The target is the NAD-binding component of a K+ transport system from Desulfobacter postgatei.

Target sequence: MKQFLIVGLGNFGFHLATHLYGKGHDVMAIDKSPVLVQSIKDLVTQAVIADATDGAALKELGVKNVDTAVFCSDRKKGWTH

Starting antibody Fv, numbered sequentially along each chain: VH: QVQLKESGPGLVAPSQSLSITCTVSGFSLTYRIVNWVRQPPGKGLEWLGMIYTDGDASYNSALKSRLSISKDNSKSQVFLKMNSLHTDDTARYYCARNDKNAMAYWGQGTTLTVSS VL: DIQMTQSPASLSASVGETVTITCRASGNINNKLAWYQQKQGKSPQLLVYYASNLADGVPSRFSGSGSGTQYSLKINSLQPEDFGSYYCQHFREPPLTFGGGTKLEIK

Structure prediction before any mutation:
Amino acid sequence: MKQFLIVGLGNFGFHLATHLYGKGHDVMAIDKSPVLVQSIKDLVTQAVIADATDGAALKELGVKNVDTAVFCSDRKKGWTH
Amino acid sequence: QVQLKESGPGLVAPSQSLSITCTVSGFSLTYRIVNWVRQPPGKGLEWLGMIYTDGDASYNSALKSRLSISKDNSKSQVFLKMNSLHTDDTARYYCARNDKNAMAYWGQGTTLTVSS
Amino acid sequence: DIQMTQSPASLSASVGETVTITCRASGNINNKLAWYQQKQGKSPQLLVYYASNLADGVPSRFSGSGSGTQYSLKINSLQPEDFGSYYCQHFREPPLTFGGGTKLEIK
């Protein structure tokens, strides 16, 4: 069992986080959206509303102690496809 | 609400096989790990194994050669099979759901007696 | 495999006393430890998860502590409903072994 940080809870991040949790790993899931965090909070070890670009916020969460961090982005930046 | 219920044969002869079903409600097996645990009369708890959300399983090392855990997500059922029963396999058998590195929800258990 | 050594195996105490039950893991379990209470004829019930967090509805007279390989469950001011069996379990990696149990009896 390992400790994972999943940042960004779009389709990919959500499925990765819940899959890793379902394999018995510890999963911290982070997103800026309260709605996305609420949707996953009971499907991972811990779900936190936070801005992953804020190094002070990440330090406060203790994220440097994880085995693996995955930064997911499936947000479109003003384009489709 | 979250519930788990075990059902099994009650009495089985030595050398036969055990099949116990855990029927769950109030949650989906696509998102939750389920464990099997047994308790011989007057004895402590023994972890038997667990089934992951993808259908893979982990087993107690001493019993692995005799155990099989499977599930049917659509029927909300988890299955425990144990071959080559001994009288030492007499116990109450539980299923329990994992929550955040703990087994927060337990079934009532079902008793198996292996008669000599 | 990680083994859990739980002590004492049995304990007699009076209502109002404070008792401590301990578990030692054969390797570091990183606070991935749960405590359960089992009353006679009933299923186990979760008391503590992640070494020190009380499960919902558990009275504050229960507390868990420890780190690394050494963990304790403390019960302050014992009540009549606290007598029964107690088990620790680690969640570091399969097999998720239990401690041998502690039977807490009225003196």

All structures here are computed, and so is every verdict on whether a mutation strengthens, weakens or maintains binding.

The first variant combines heavy-chain T53V and D56S in CDR-H2. T53 rests against target G22, with a hydrogen bond between their backbones, and D56 forms a salt bridge with target K23. The variant is predicted to bind far worse than the parent and has no reliable pose. Serine gives up a charge and valine a hydroxyl, and either loss could matter.

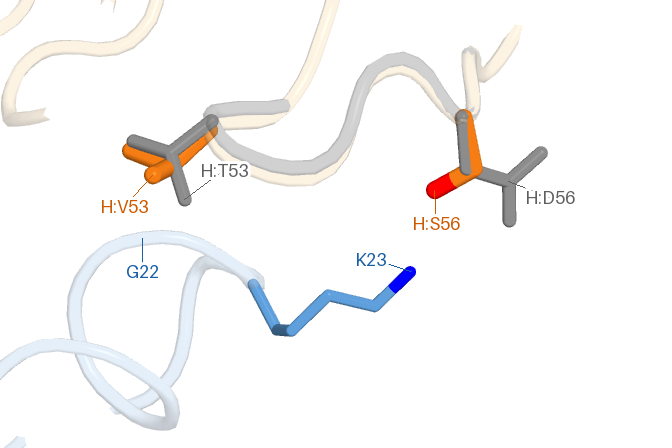
Heavy-chain T53V and D56S overlaid on the parent's pose near target G22 and K23, with old side chains gray, new ones orange and target residues blue. Throughout, dashed lines are the polar contacts of just the one model drawn; only those that persist from model to model count as bonds in the text.

Heavy-chain Y52L changes a CDR-H2 tyrosine that lies across target G22, K23 and G24, where a helix ends. It ranks far lower, and its placement is uncertain. Leucine may be a poor substitute for a flat ring with a polar tip over this exposed backbone.

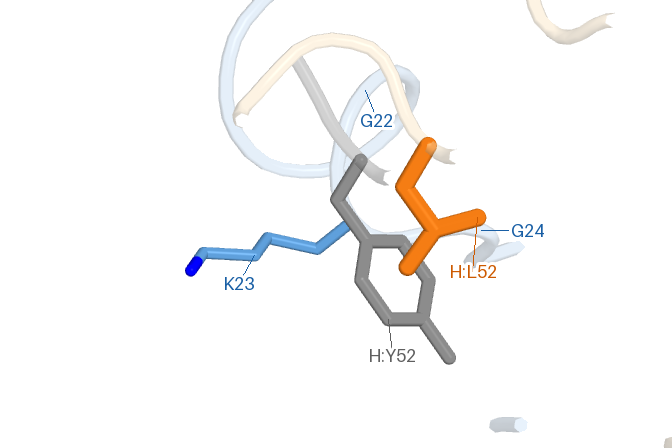
Heavy-chain Y52L beside target G22, K23 and G24.

Heavy-chain I33F comes paired with light-chain F91Q. I33, in CDR-H1, contacts target G22, while F91, in CDR-L3, only grazes target M1. Predicted binding is much worse, with no trustworthy pose. A ring at 33 might crowd the helix, but the effects of the two mutations cannot be separated.

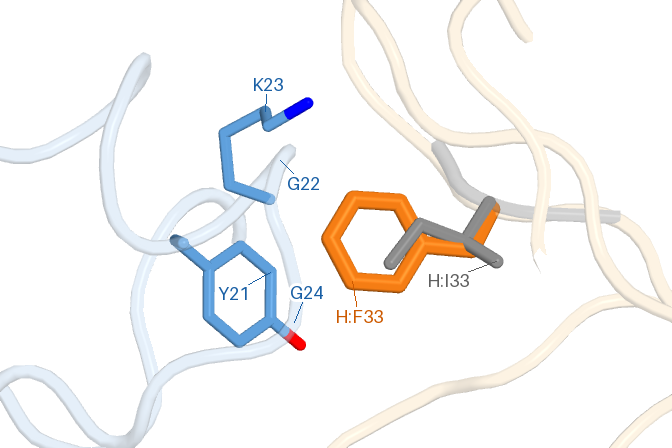
Heavy-chain I33F overlaid on the parent's pose near target Y21 through G24.

Heavy-chain D54N alters a CDR-H2 aspartate that sits against target K23 and forms a salt bridge with it. The variant ranks far below the parent and cannot be placed with confidence. Asparagine is nearly the same size but neutral, which suggests that the charge matters here.

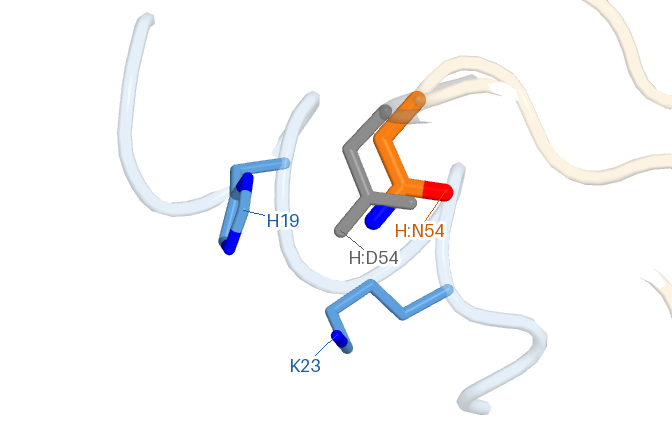
Heavy-chain D54N near target H19 and K23.

Heavy-chain K100H falls in CDR-H3, where the K100 backbone hydrogen-bonds to target Y21. It is predicted to bind much worse, and no dependable pose emerges. Histidine could make the same backbone bond, so the lysine's reach or charge probably contributes something.

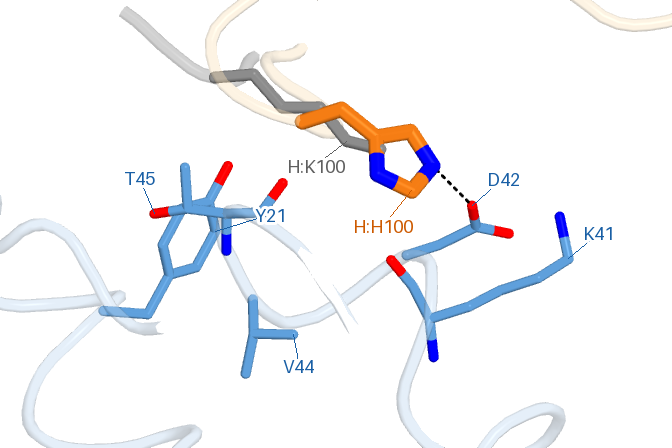
Heavy-chain K100H among target Y21, K41, D42, V44 and T45.

Next door, heavy-chain D99I replaces a residue that scarcely meets target Y21. This variant ranks lower, with an uncertain pose. So faint a contact does not explain the drop, though aspartate may help shape the loop.

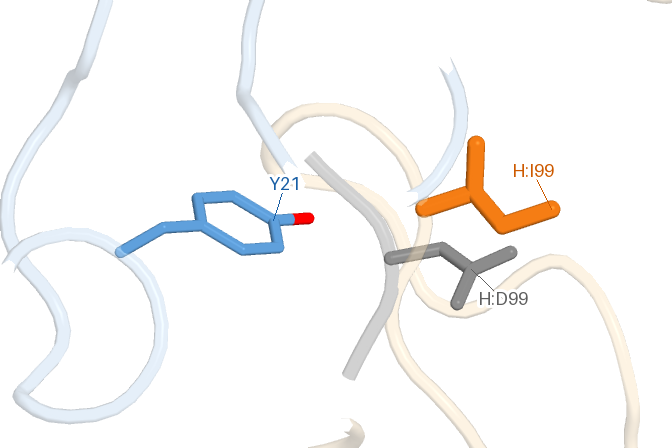
Heavy-chain D99I near target Y21.

Heavy-chain Y52R returns to the tyrosine covering target G22 through G24. Binding is predicted to be far worse, and the complex is poorly defined. Arginine brings a positive charge close to target K23, which it would be expected to repel.

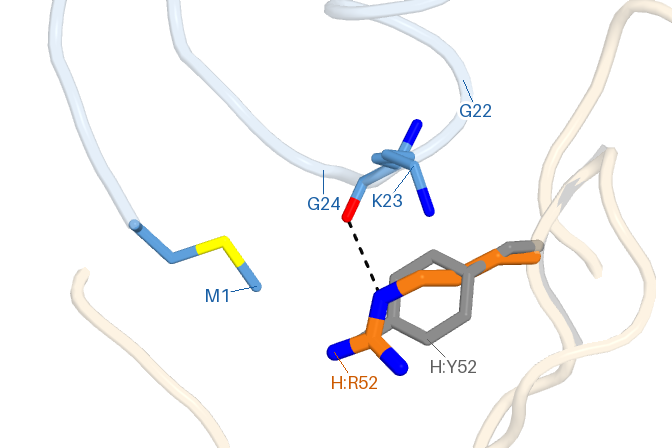
Heavy-chain Y52R with target M1, G22, K23 and G24.

Heavy-chain Y31R changes the CDR-H1 ring that leans on target T18 and L43. It ranks much lower and yields no reliable pose. A flexible, charged side chain is probably a poor cover for this largely nonpolar patch.

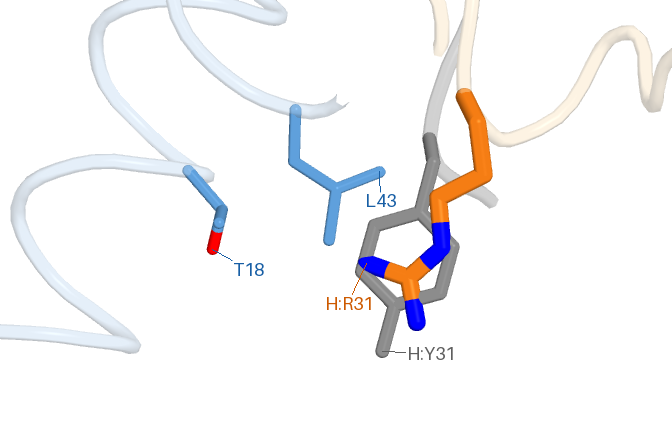
Heavy-chain Y31R beside target T18 and L43.

Heavy-chain R32H, also in CDR-H1, replaces an arginine that hydrogen-bonds to the backbone of target D42. The variant is predicted to bind better and becomes the parent. H32 only brushes target D42 and L43, but heavy-chain K100 gains hydrogen bonds to the backbone of target K41, V44 and T45. The benefit may be indirect: removing a long cation could let the lysine settle against this stretch.

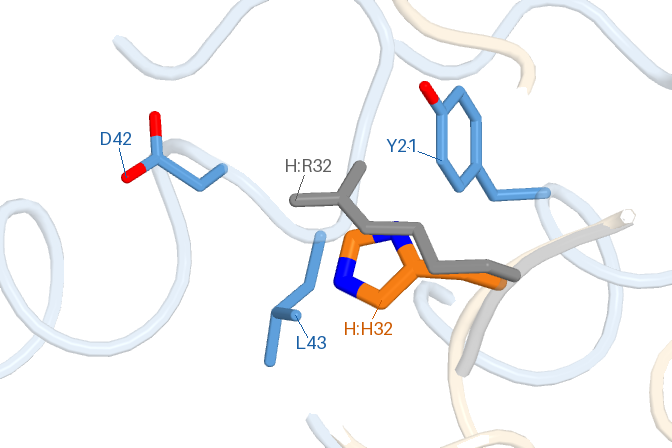
Heavy-chain R32H near target Y21, D42 and L43.

The next variant joins heavy-chain Y52D with light-chain K32Y. In the current parent Y52 rests on target K23, and K32, in CDR-L1, forms a salt bridge with target D26. The pair ranks higher, and both mutations are carried forward. D52 keeps the contact with K23 and adds a salt bridge, while Y32 lies against target M1 and D26 and hydrogen-bonds to target Q3 and D26.

Elsewhere, heavy-chain D54 now touches and hydrogen-bonds to target H19, light-chain R92 bonds to the backbone of target M1, and heavy-chain N101 loses its bond to target D26. Both new side chains look well matched to their partners, but neither can be credited alone.

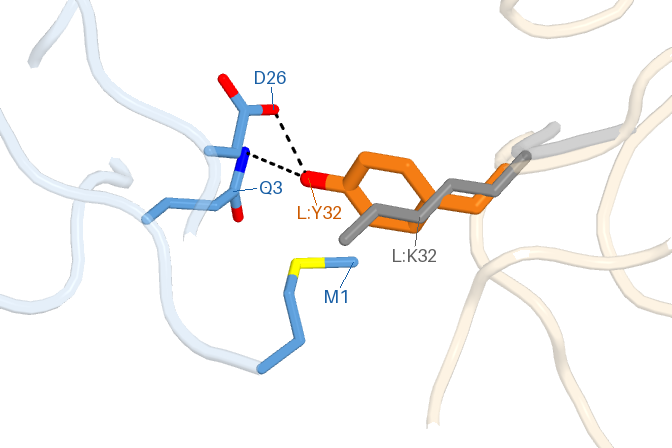
Light-chain K32Y with target M1, Q3 and D26.

Heavy-chain D52G removes the side chain just paired with target K23. It ranks far below the new parent, without a dependable pose. Glycine offers neither charge nor packing, and it may also loosen CDR-H2.

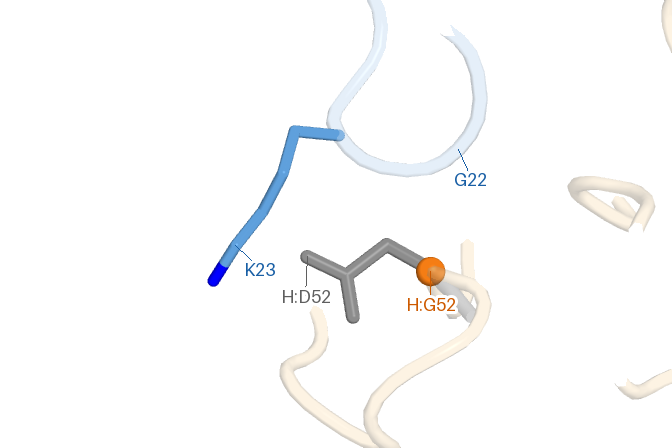
Heavy-chain D52G near target G22 and K23.

Heavy-chain Y31F and K100L are made together. Y31 covers target T18 and L43, while K100 touches target T45 and hydrogen-bonds to target Y21 and the backbone of K41, V44 and T45. The variant is predicted to bind far worse, and it docks differently. F31 now meets target Q3, D26, V27, M28 and T45, with a backbone hydrogen bond to Q46. L100 contacts target K41 and A47 and pairs with the A47 backbone. Losing the hydroxyl, the amine or both may undermine the original pose, and the new contacts do not appear to compensate.

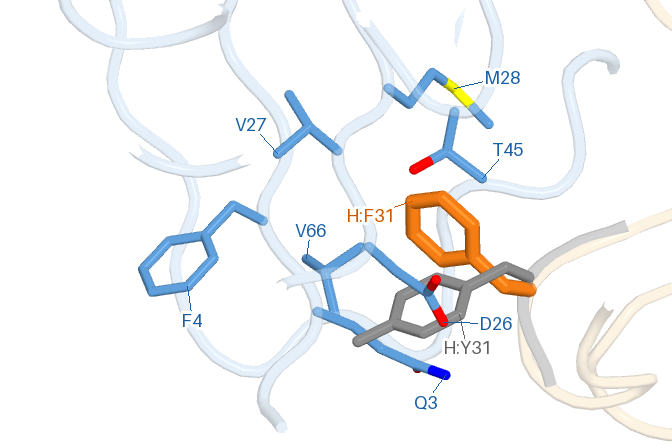
Heavy-chain Y31F, with the parent overlaid on the variant's pose, near target Q3, D26, V27, M28 and T45.

Heavy-chain D52E lengthens the acid that pairs with target K23 by one methylene. The ranking falls sharply. E52 retains the packing and salt bridge, but heavy-chain D54 loses its hold on target H19 and heavy-chain K100 its bond to target V44. Charge alone seems insufficient, perhaps because the longer side chain nudges its neighbors out of position.

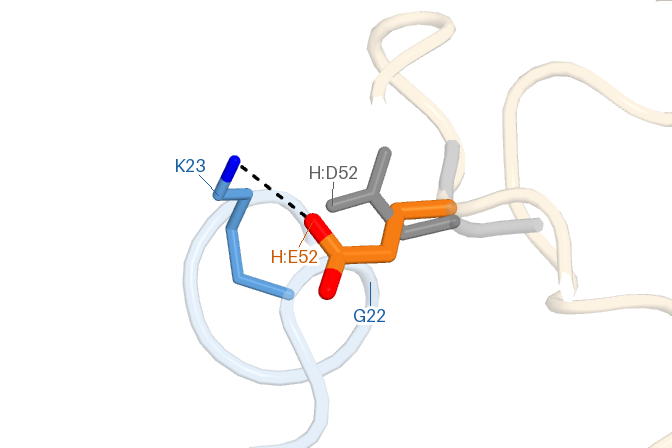
Heavy-chain D52E beside target G22 and K23.

Heavy-chain D54N reappears, now with light-chain F91S. D54 hydrogen-bonds to target H19 and forms a salt bridge with target K23, and F91 just reaches target M1. Predicted binding is far worse. N54 makes only glancing contact with H19 and K23, as S91 does with M1. Heavy-chain N101 gains bonds to target H25 and T45, but heavy-chain Y31 leaves target T18 and heavy-chain K100 lets go of target V44. The earlier result for D54N alone points to the lost charge, although serine may add to the cost.

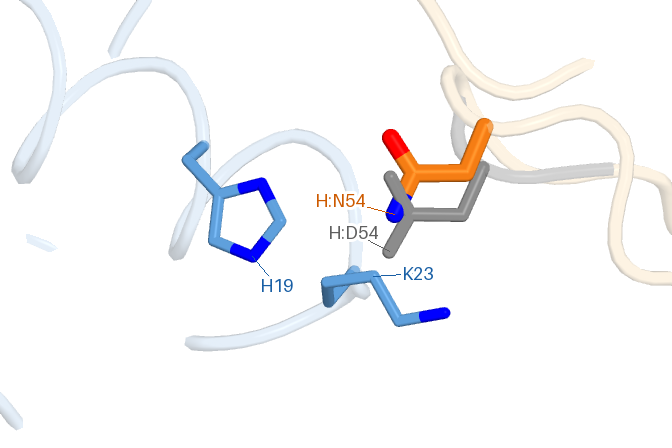
Heavy-chain D54N with target H19 and K23.

Light-chain F91Y adds a hydroxyl to the ring at the edge of target M1. It is predicted to bind better and is kept. Y91 now rests against M1, as does heavy-chain N101, which also hydrogen-bonds to target T45 and the backbone of target H25. Heavy-chain K100 gives up its bonds to target K41, V44 and T45, so these seem dispensable. A closer fit around M1 and the new N101 bonds probably outweigh them.

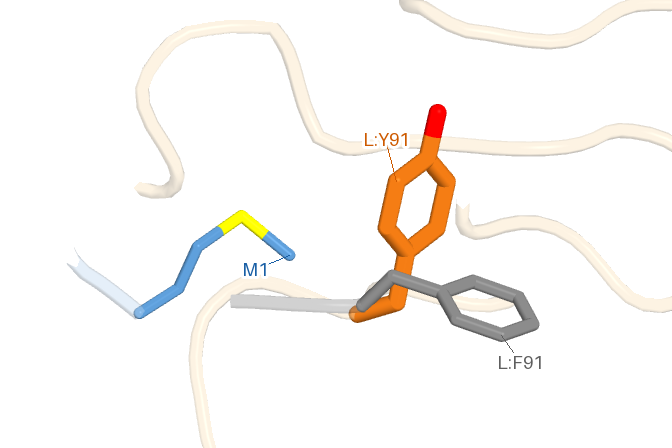
Light-chain F91Y beside target M1.

Heavy-chain Y31M swaps the ring on target T18 and L43 for a flexible, nonpolar chain. It ranks lower than the parent. M31 touches the same residues, so the contacts alone do not explain the difference. The broader, more rigid tyrosine may simply fit better.

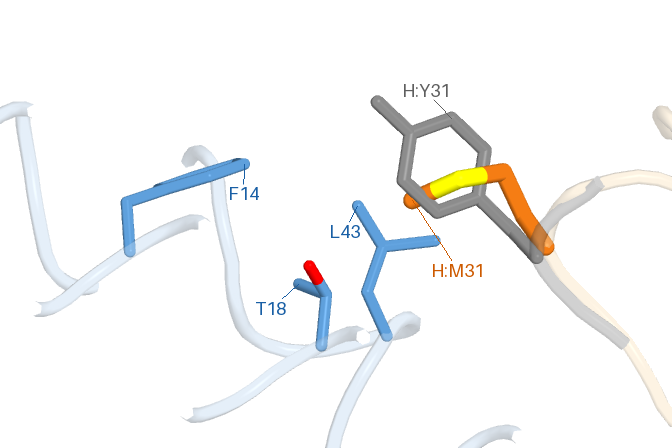
Heavy-chain Y31M near target F14, T18 and L43.

Heavy-chain D52L is combined with heavy-chain K100I. D52 pairs with target K23, and the K100 backbone bonds to target Y21. The variant is predicted to bind much worse and lacks a credible pose. Leucine cannot form the salt bridge, and branched isoleucine may strain CDR-H3, but their shares are unknown.

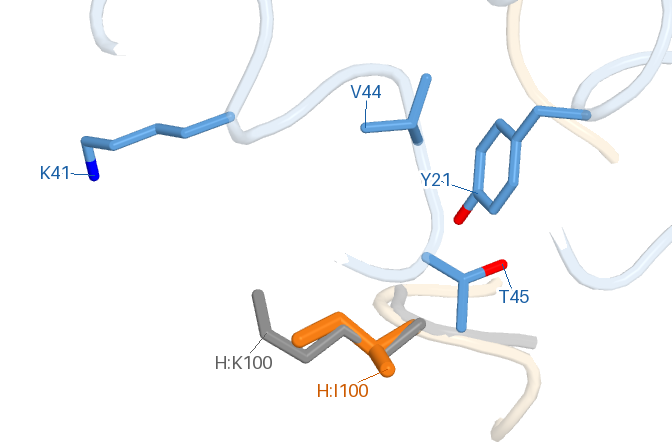
Heavy-chain K100I overlaid on the parent's pose near target Y21, K41, V44 and T45.

Heavy-chain D54S accompanies light-chain Y91R. D54 engages target H19 and K23, while Y91 lies against target M1. This pair ranks far lower, with no reliable placement. Serine removes the acid and arginine puts a charge beside a nonpolar side chain, so either could be responsible.

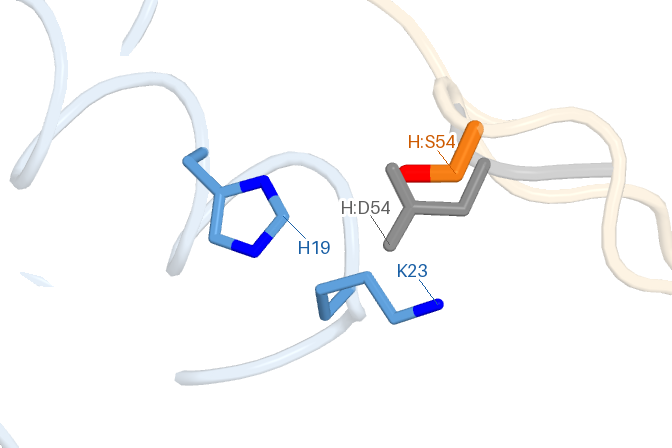
Heavy-chain D54S near target H19 and K23.

The best design carries heavy-chain R32H and Y52D with light-chain K32Y and F91Y. It ranks far higher than the starting design, and its interface is modelled with confidence.

Final sequence: VH: QVQLKESGPGLVAPSQSLSITCTVSGFSLTYHIVNWVRQPPGKGLEWLGMIDTDGDASYNSALKSRLSISKDNSKSQVFLKMNSLHTDDTARYYCARNDKNAMAYWGQGTTLTVSS VL: DIQMTQSPASLSASVGETVTITCRASGNINNYLAWYQQKQGKSPQLLVYYASNLADGVPSRFSGSGSGTQYSLKINSLQPEDFGSYYCQHYREPPLTFGGGTKLEIK

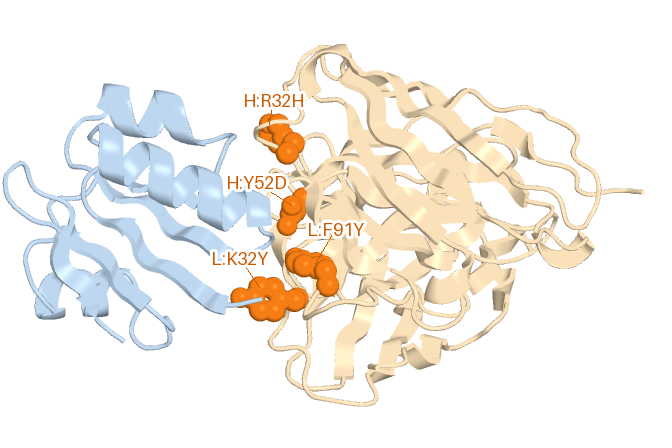
The whole final complex, with the target pale blue, the binder pale orange and side chains that differ from the start as orange spheres.

The predictions favor a binder that surrounds target K23 with short acids: heavy-chain D52, D54 and D56, with D54 also reaching target H19. Support is clearest for D52 and D54, since D56 changes only in a pair. Heavy-chain I33 and T53 fit against target G22, and target T18 and L43 prefer tyrosine at heavy-chain 31. At heavy-chain 32, histidine is favored over arginine.

Around target M1 and D26, the favored arrangement has tyrosines at light-chain 32 and 91, with light-chain R92 bonding to the M1 backbone. CDR-H3 keeps D99, K100 with its backbone bond to target Y21, and polar N101 against target M1, H25 and T45.

The predictions argue against glutamate, glycine, leucine or arginine at heavy-chain 52, a neutral residue at heavy-chain 54, arginine or methionine at heavy-chain 31, and the tested replacements of heavy-chain D99 and K100. Near target K23, even a conservative mutation can carry a large predicted cost, so side-chain length deserves as much attention as charge.